# Interface swaps in an antibody Fv against an H-type lectin domain-containing protein

The target is an H-type lectin domain-containing protein from Rhodobacterales.

Target sequence: MLRFTSNEIGVCQGELGLVADFDTQGPMWTDEGEREIRSLVKFSERFLMPPAVHLNPSMWDLDSSRNLRGNLRAENVTASGFDAVFQTWGDTRVARMRVAWMAIGVLPDEQDFTL

Starting Fv, with the heavy chain (HC) and light chain (LC) each numbered sequentially: VH: EVQLVQSGAEVKKPGSSVKVSCKASGGDFSNYAISWVRQAPGQGLEWMGVIIPKNGNTNYAQKFQGRVTITADESTSTAYMELSSLRSEDTAVYYCARALNTFFPYEVFYWGQGTLVTVSS VL: NFMLTQPHSVSESPGKTVTISCTRSSGSIGDHSVQWYQQRPGSAPTTVIYEGNDRASGVPDRFSGSIDSSSNSASLTISGLKTEDEADYYCQSSDRGLRVLVFGGGTKLTVL

All structures and outcomes are computed rather than measured, with each effect judged by comparing predicted interfaces.

## Round 1: HC Phe103→Tyr + LC Gly30→Leu

HC Phe103→Tyr + LC Gly30→Leu is predicted to strengthen binding greatly over the starting design. In CDR-H3, the tyrosine keeps the phenylalanine's packing against target Pro108 and Asp109 and also reaches Glu110. In CDR-L1, the glycine only grazes target Pro50, Val77 and Thr78, whereas leucine rests against Asn76 and Thr78. Either swap could contribute by covering more surface, and both carry forward in the incumbent, the best design so far.

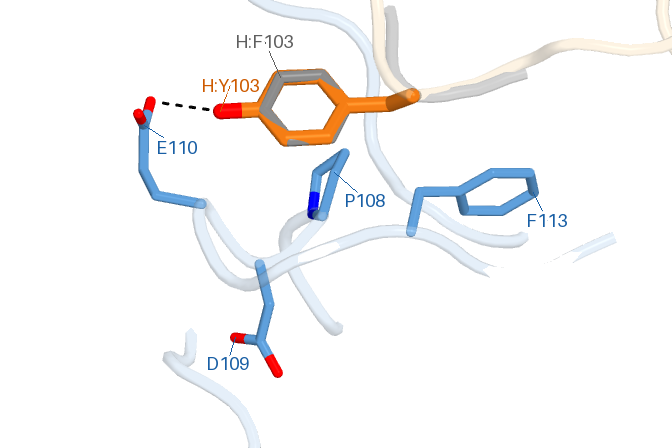
HC Phe103→Tyr near target Pro108, Asp109, Glu110 and Phe113, with the old side chain gray, the new one orange and the target blue. These views use one predicted model apiece and draw its polar contacts as dashes; some don't hold up in repeat predictions, and the text doesn't count them.

## Round 2: HC Val50→Leu + LC Arg96→Ile

HC Val50→Leu + LC Arg96→Ile is expected to hurt badly, so the incumbent stays. There, HC Val50 in CDR-H2 lies against target Leu115, and LC Arg96 in CDR-L3 against target Phe113. The variant cannot be placed reliably on the target, which leaves crowding by the larger leucine and loss of the arginine's reach as conjectures.

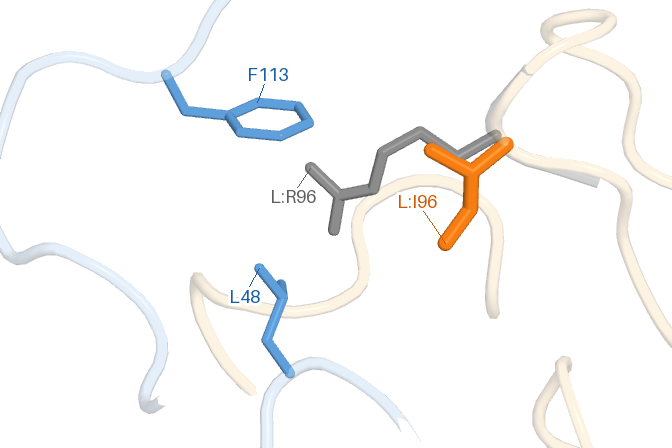
LC Arg96→Ile near target Leu48 and Phe113, with the variant laid onto the incumbent's pose.

## Round 3: HC Asn57→Lys

HC Asn57→Lys leaves predicted binding about the same and is not kept. Both side chains merely brush target Leu115 from CDR-H2, so the added charge appears to find no partner.

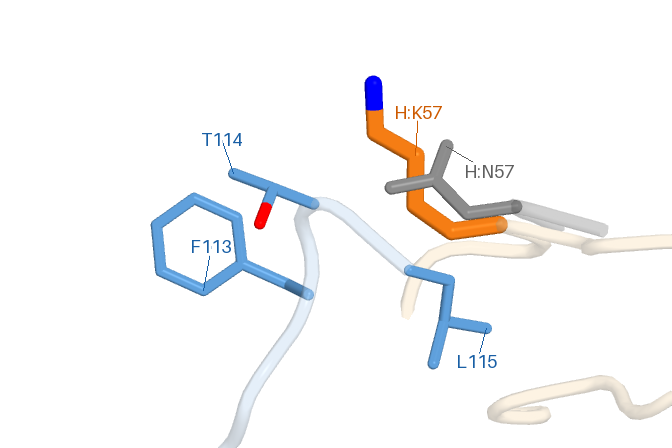
HC Asn57→Lys beside target Phe113, Thr114 and Leu115.

## Round 4: HC Thr58→Pro + LC Glu51→Asp

With HC Thr58→Pro + LC Glu51→Asp, predicted binding is essentially unchanged, and the incumbent stands. HC position 58 skims target Leu115 either way. In CDR-L2, the aspartate preserves the glutamate's packing and salt bridge with target Arg46 and its hydrogen bond to Ser80, suggesting that a shorter acid can do the same job.

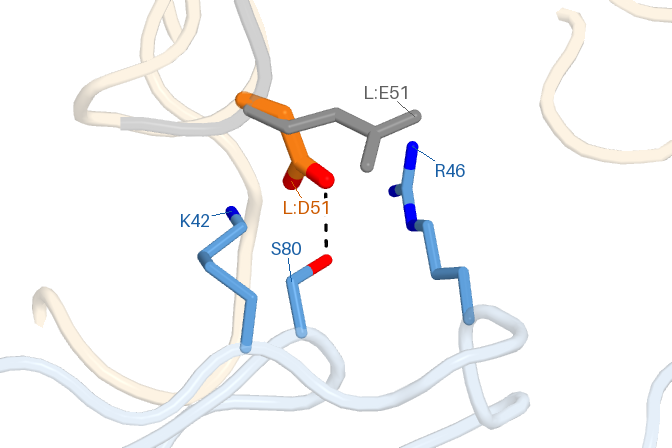
LC Glu51→Asp with target Lys42, Arg46 and Ser80.

## Round 5: LC Leu30→Val

LC Leu30→Val is expected neither to help nor to hurt. Valine sits against target Asn76 and Thr78 as leucine does, although a hydrogen bond from LC Ser69 to target Asn76 disappears. A smaller aliphatic side chain seems sufficient here, but the incumbent keeps leucine.

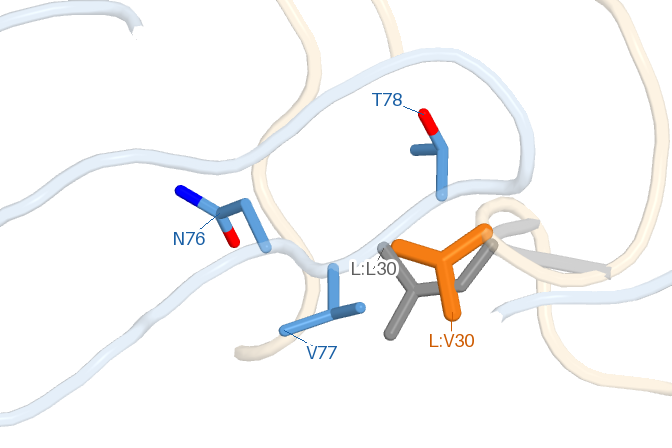
LC Leu30→Val beside target Asn76, Val77 and Thr78.

## Round 6: LC Leu30→Gly + LC Asn53→Asp

LC Leu30→Gly + LC Asn53→Asp is predicted to impair binding severely and is dropped. Glycine removes the side chain that covers target Asn76 and Thr78, while aspartate puts a charge where LC Asn53 meets the hydrophobic target Leu40. Either could be costly, and the variant yields no dependable structure in which to check.

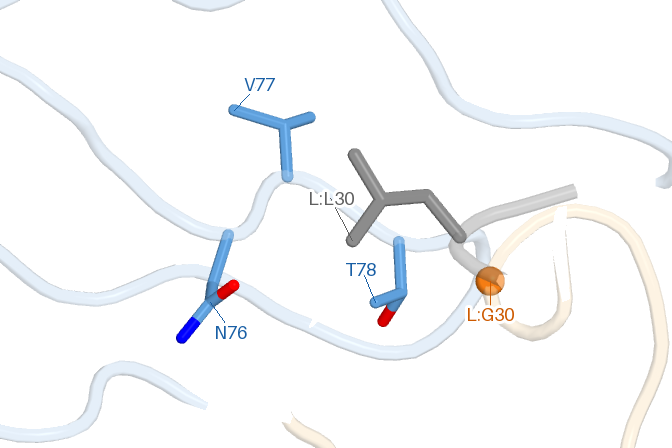
LC Leu30→Gly beside target Asn76, Val77 and Thr78.

## Round 7: LC Glu51→Arg

On its own, LC Glu51→Arg is predicted to weaken binding sharply, and the incumbent is retained. The glutamate pairs with target Arg46 and hydrogen-bonds to Ser80. The variant's binding mode is uncertain, but arginine would set one positive charge against another. Since aspartate is tolerated in round 4, negative charge is probably what this position needs.

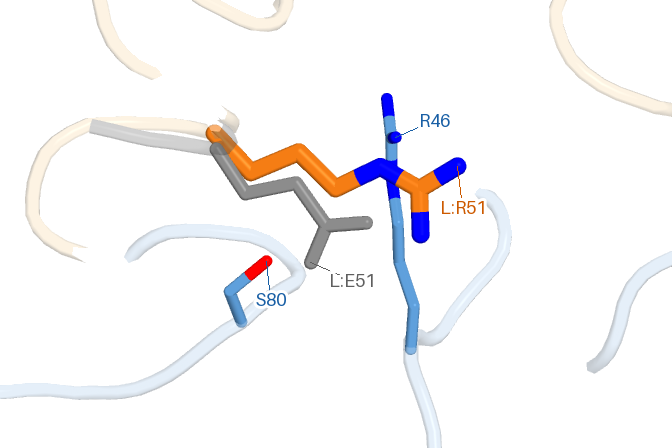
LC Glu51→Arg near target Arg46 and Ser80, with the variant laid onto the incumbent's pose.

## Round 8: LC Gly52→Tyr

LC Gly52→Tyr is predicted to improve binding and joins the incumbent. Glycine makes no consistent contact from this CDR-L2 position, whereas tyrosine leans on target Thr78. In the framework, LC Ile67 gains packing against target Asn76, and LC Ser69 loses its backbone hydrogen bond to that residue. The benefit may come from filling space beside the target or from replacing a flexible glycine.

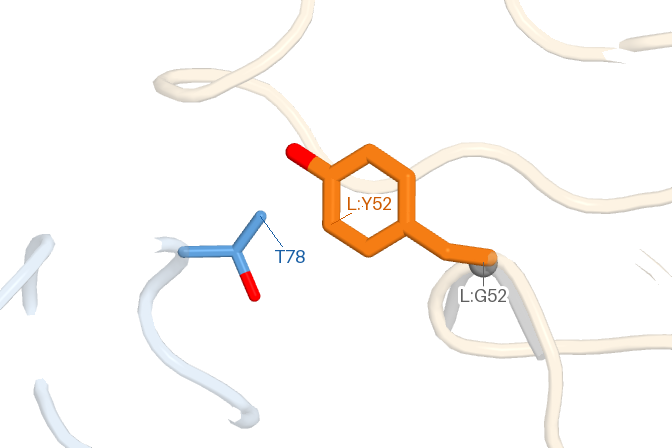
LC Gly52→Tyr next to target Thr78.

## Round 9: HC Tyr32→Val + HC Phe104→Asp

HC Tyr32→Val + HC Phe104→Asp is expected to hurt and is set aside. HC position 32 gains only a glancing contact with target Phe113. HC Phe104 lies against target Arg46, Leu48 and Pro108, and aspartate gives all of this up, only brushing Phe113. Target Arg46 also loses its salt bridge to HC Glu107 and its packing with LC Glu51, though HC Tyr103 now meets it. Loss of the phenylalanine ring is the likelier cause, since a small acid is a poor cover for leucine and proline, but neither swap is isolated.

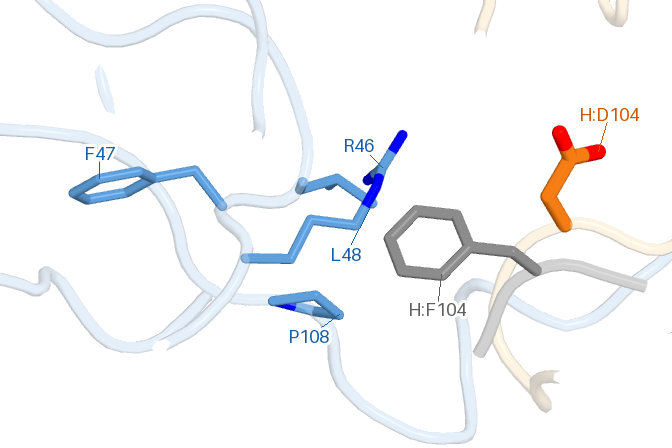
HC Phe104→Asp with target Arg46, Phe47, Leu48 and Pro108.

## Round 10: HC Asn31→Lys + LC Asn53→Asp

HC Asn31→Lys + LC Asn53→Asp is predicted to weaken binding greatly, leaving the incumbent in place. The lysine turns a marginal CDR-H1 contact with target Phe113 into packing. LC Asn53 rests on target Leu40 and hydrogen-bonds to Lys42, whereas aspartate leaves Leu40 to pack and form a salt bridge with Lys42.

The whole pose shifts. Despite some new contacts, HC Phe104 comes off target Leu48, LC Leu30 comes off target Asn76, and LC Glu51 stops packing against target Arg46. The new salt bridge apparently cannot repay this disruption.

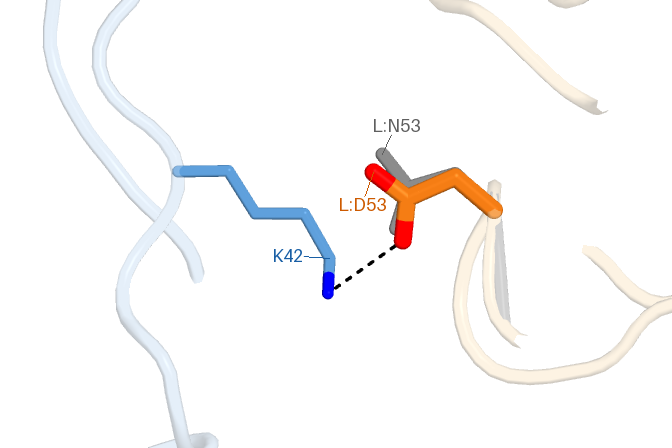
LC Asn53→Asp beside target Lys42, with the old binder laid onto the new pose.

## Round 11: HC Ala99→Pro + HC Thr102→Lys

HC Ala99→Pro + HC Thr102→Lys is expected to help, and both CDR-H3 swaps enter the incumbent. The threonine hardly reaches target Phe113, while the longer lysine lies against that ring and forms a salt bridge with target Glu110. HC Phe104 meanwhile loses contact with target Pro108. Neither residue at HC position 99 engages the target consistently. Lysine offers the more visible explanation, but proline may contribute by stiffening the loop.

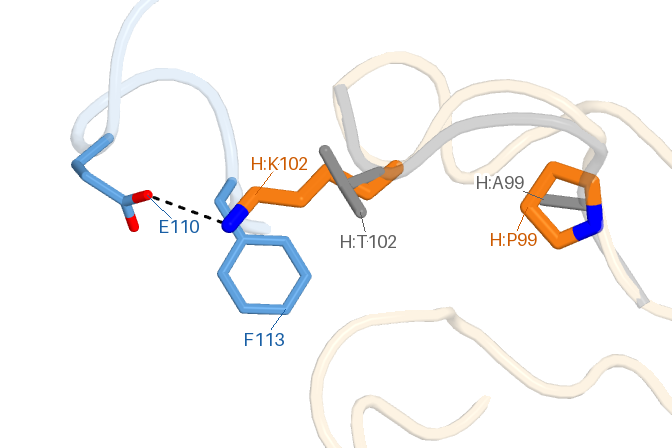
HC Thr102→Lys + HC Ala99→Pro with target Glu110 and Phe113.

## Round 12: LC Tyr52→His + LC Ala56→Pro

Predicted binding holds level with LC Tyr52→His + LC Ala56→Pro, and neither swap is adopted. Histidine takes over the tyrosine's contact with target Thr78, and LC position 56 stays out of the interface. LC Ser33 and LC Ser69 gain hydrogen bonds to target Arg46 and Asn76 respectively, while LC Glu51 loses its backbone hydrogen bond to target Lys42.

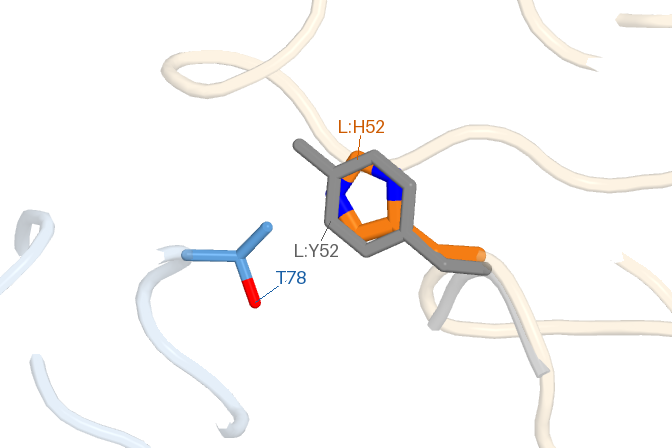
LC Tyr52→His next to target Thr78.

## Round 13: HC Tyr32→Phe + LC Arg99→Glu

HC Tyr32→Phe + LC Arg99→Glu is expected to make little difference, so the incumbent continues. The original residues only graze target Phe113 and Leu115 respectively, and their replacements make no lasting contact. Such peripheral placement may explain why even a charge reversal is tolerated.

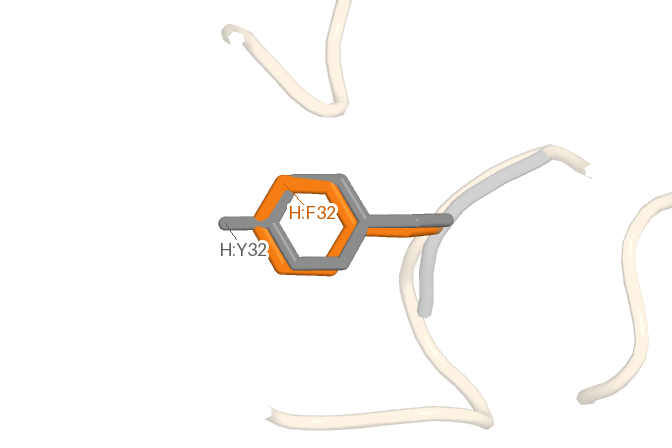
HC Tyr32→Phe, with no target residue close enough to be drawn.

## Round 14: HC Tyr103→His + LC Tyr52→Asn

No appreciable change in binding is predicted for HC Tyr103→His + LC Tyr52→Asn, and both tyrosines stay. HC Tyr103 covers target Pro108, Asp109, Asp112 and Phe113, whereas histidine meets Pro108 and Glu110. The asparagine scarcely reaches target Thr78. New contacts from HC Asn31 and HC Asn55 to target Phe113 may compensate, or LC position 52 may mainly need something less flexible than glycine.

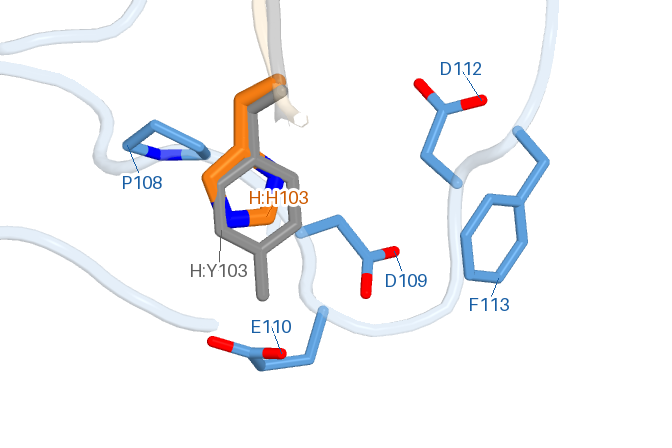
HC Tyr103→His among target Pro108, Asp109, Glu110, Asp112 and Phe113.

## Round 15: HC Asn31→Lys

HC Asn31→Lys alone is predicted to leave binding much as it is, and it is not carried forward. Lysine again lies against target Phe113, which asparagine only skims. Although the incumbent has changed since round 10, this points to LC Asn53→Asp as the main liability there, and possibly in round 6.

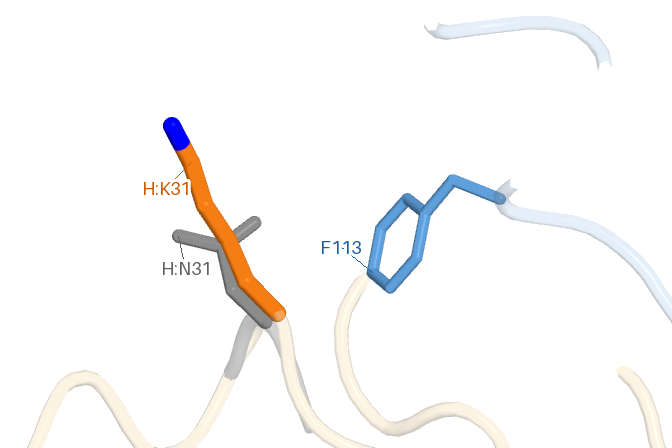
HC Asn31→Lys next to target Phe113.

## Round 16: HC Tyr106→Lys + LC Arg99→Leu

HC Tyr106→Lys + LC Arg99→Leu is predicted to impair binding heavily and is discarded. HC Tyr106 presses against target Leu115, but lysine finds no stable contact. The new LC leucine engages that target residue more closely than arginine does, yet HC Val50 loses hold of it. HC Lys54 also leaves target Phe113, and the salt bridge from HC Lys102 to target Glu110 breaks. Trading an aromatic wall for a charge probably unsettles the pocket around the target's tail, though the leucine's share is unknown.

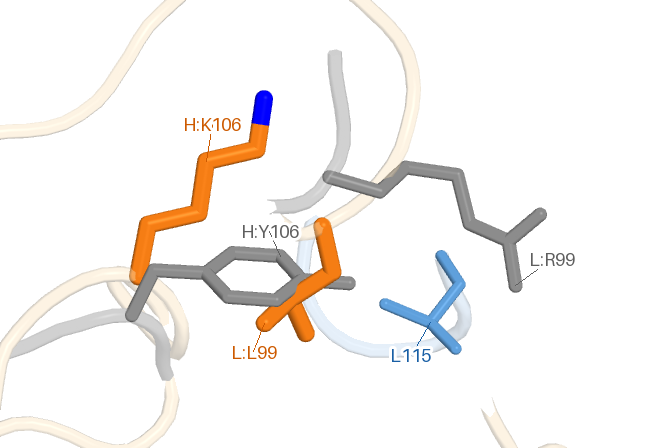
LC Arg99→Leu + HC Tyr106→Lys around target Leu115.

## The final design

The best design overall is the incumbent from round 11, carrying HC Ala99→Pro + HC Thr102→Lys + HC Phe103→Tyr + LC Gly30→Leu + LC Gly52→Tyr. It is predicted to bind far better than the starting Fv, and its interface is modelled with confidence.

Final sequence: VH: EVQLVQSGAEVKKPGSSVKVSCKASGGDFSNYAISWVRQAPGQGLEWMGVIIPKNGNTNYAQKFQGRVTITADESTSTAYMELSSLRSEDTAVYYCARPLNKYFPYEVFYWGQGTLVTVSS VL: NFMLTQPHSVSESPGKTVTISCTRSSGSILDHSVQWYQQRPGSAPTTVIYEYNDRASGVPDRFSGSIDSSSNSASLTISGLKTEDEADYYCQSSDRGLRVLVFGGGTKLTVL

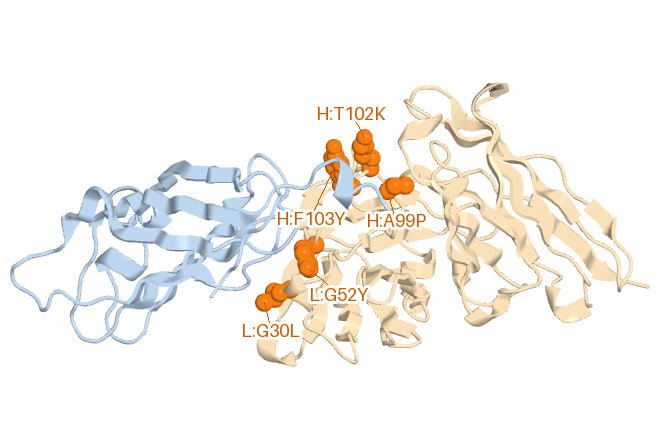
The whole final complex, with the target pale blue, the binder pale orange and side chains that differ from the start as orange spheres.

## What the predictions favor

Along the target's tail, from Pro108 to Leu115, the predictions favor rings and hydrophobic packing. HC Val50, Ile52, Pro105 and Tyr106 surround target Leu115, and tyrosine or histidine at HC position 103 covers target Pro108. HC Lys102, tested only alongside HC Pro99, suits both the acidic target Glu110 and the aromatic Phe113.

Around target Arg46, they favor an acid of either length at LC position 51, accompanied by HC Glu107 and the ring of HC Phe104. Target Lys42 pairs with LC Asp54, while neutral LC Asn53 appears preferable beside target Leu40. At target Asn76 and Thr78, they favor leucine or valine at LC position 30 and a residue such as tyrosine in place of glycine at LC position 52.

The predictions argue most directly against arginine at LC position 51. Paired swaps also caution against aspartate at LC position 53, charged replacements for HC Phe104 or HC Tyr106, and HC Val50→Leu + LC Arg96→Ile. Added charge seems useful where it reaches a partner while leaving most of the surrounding packing intact.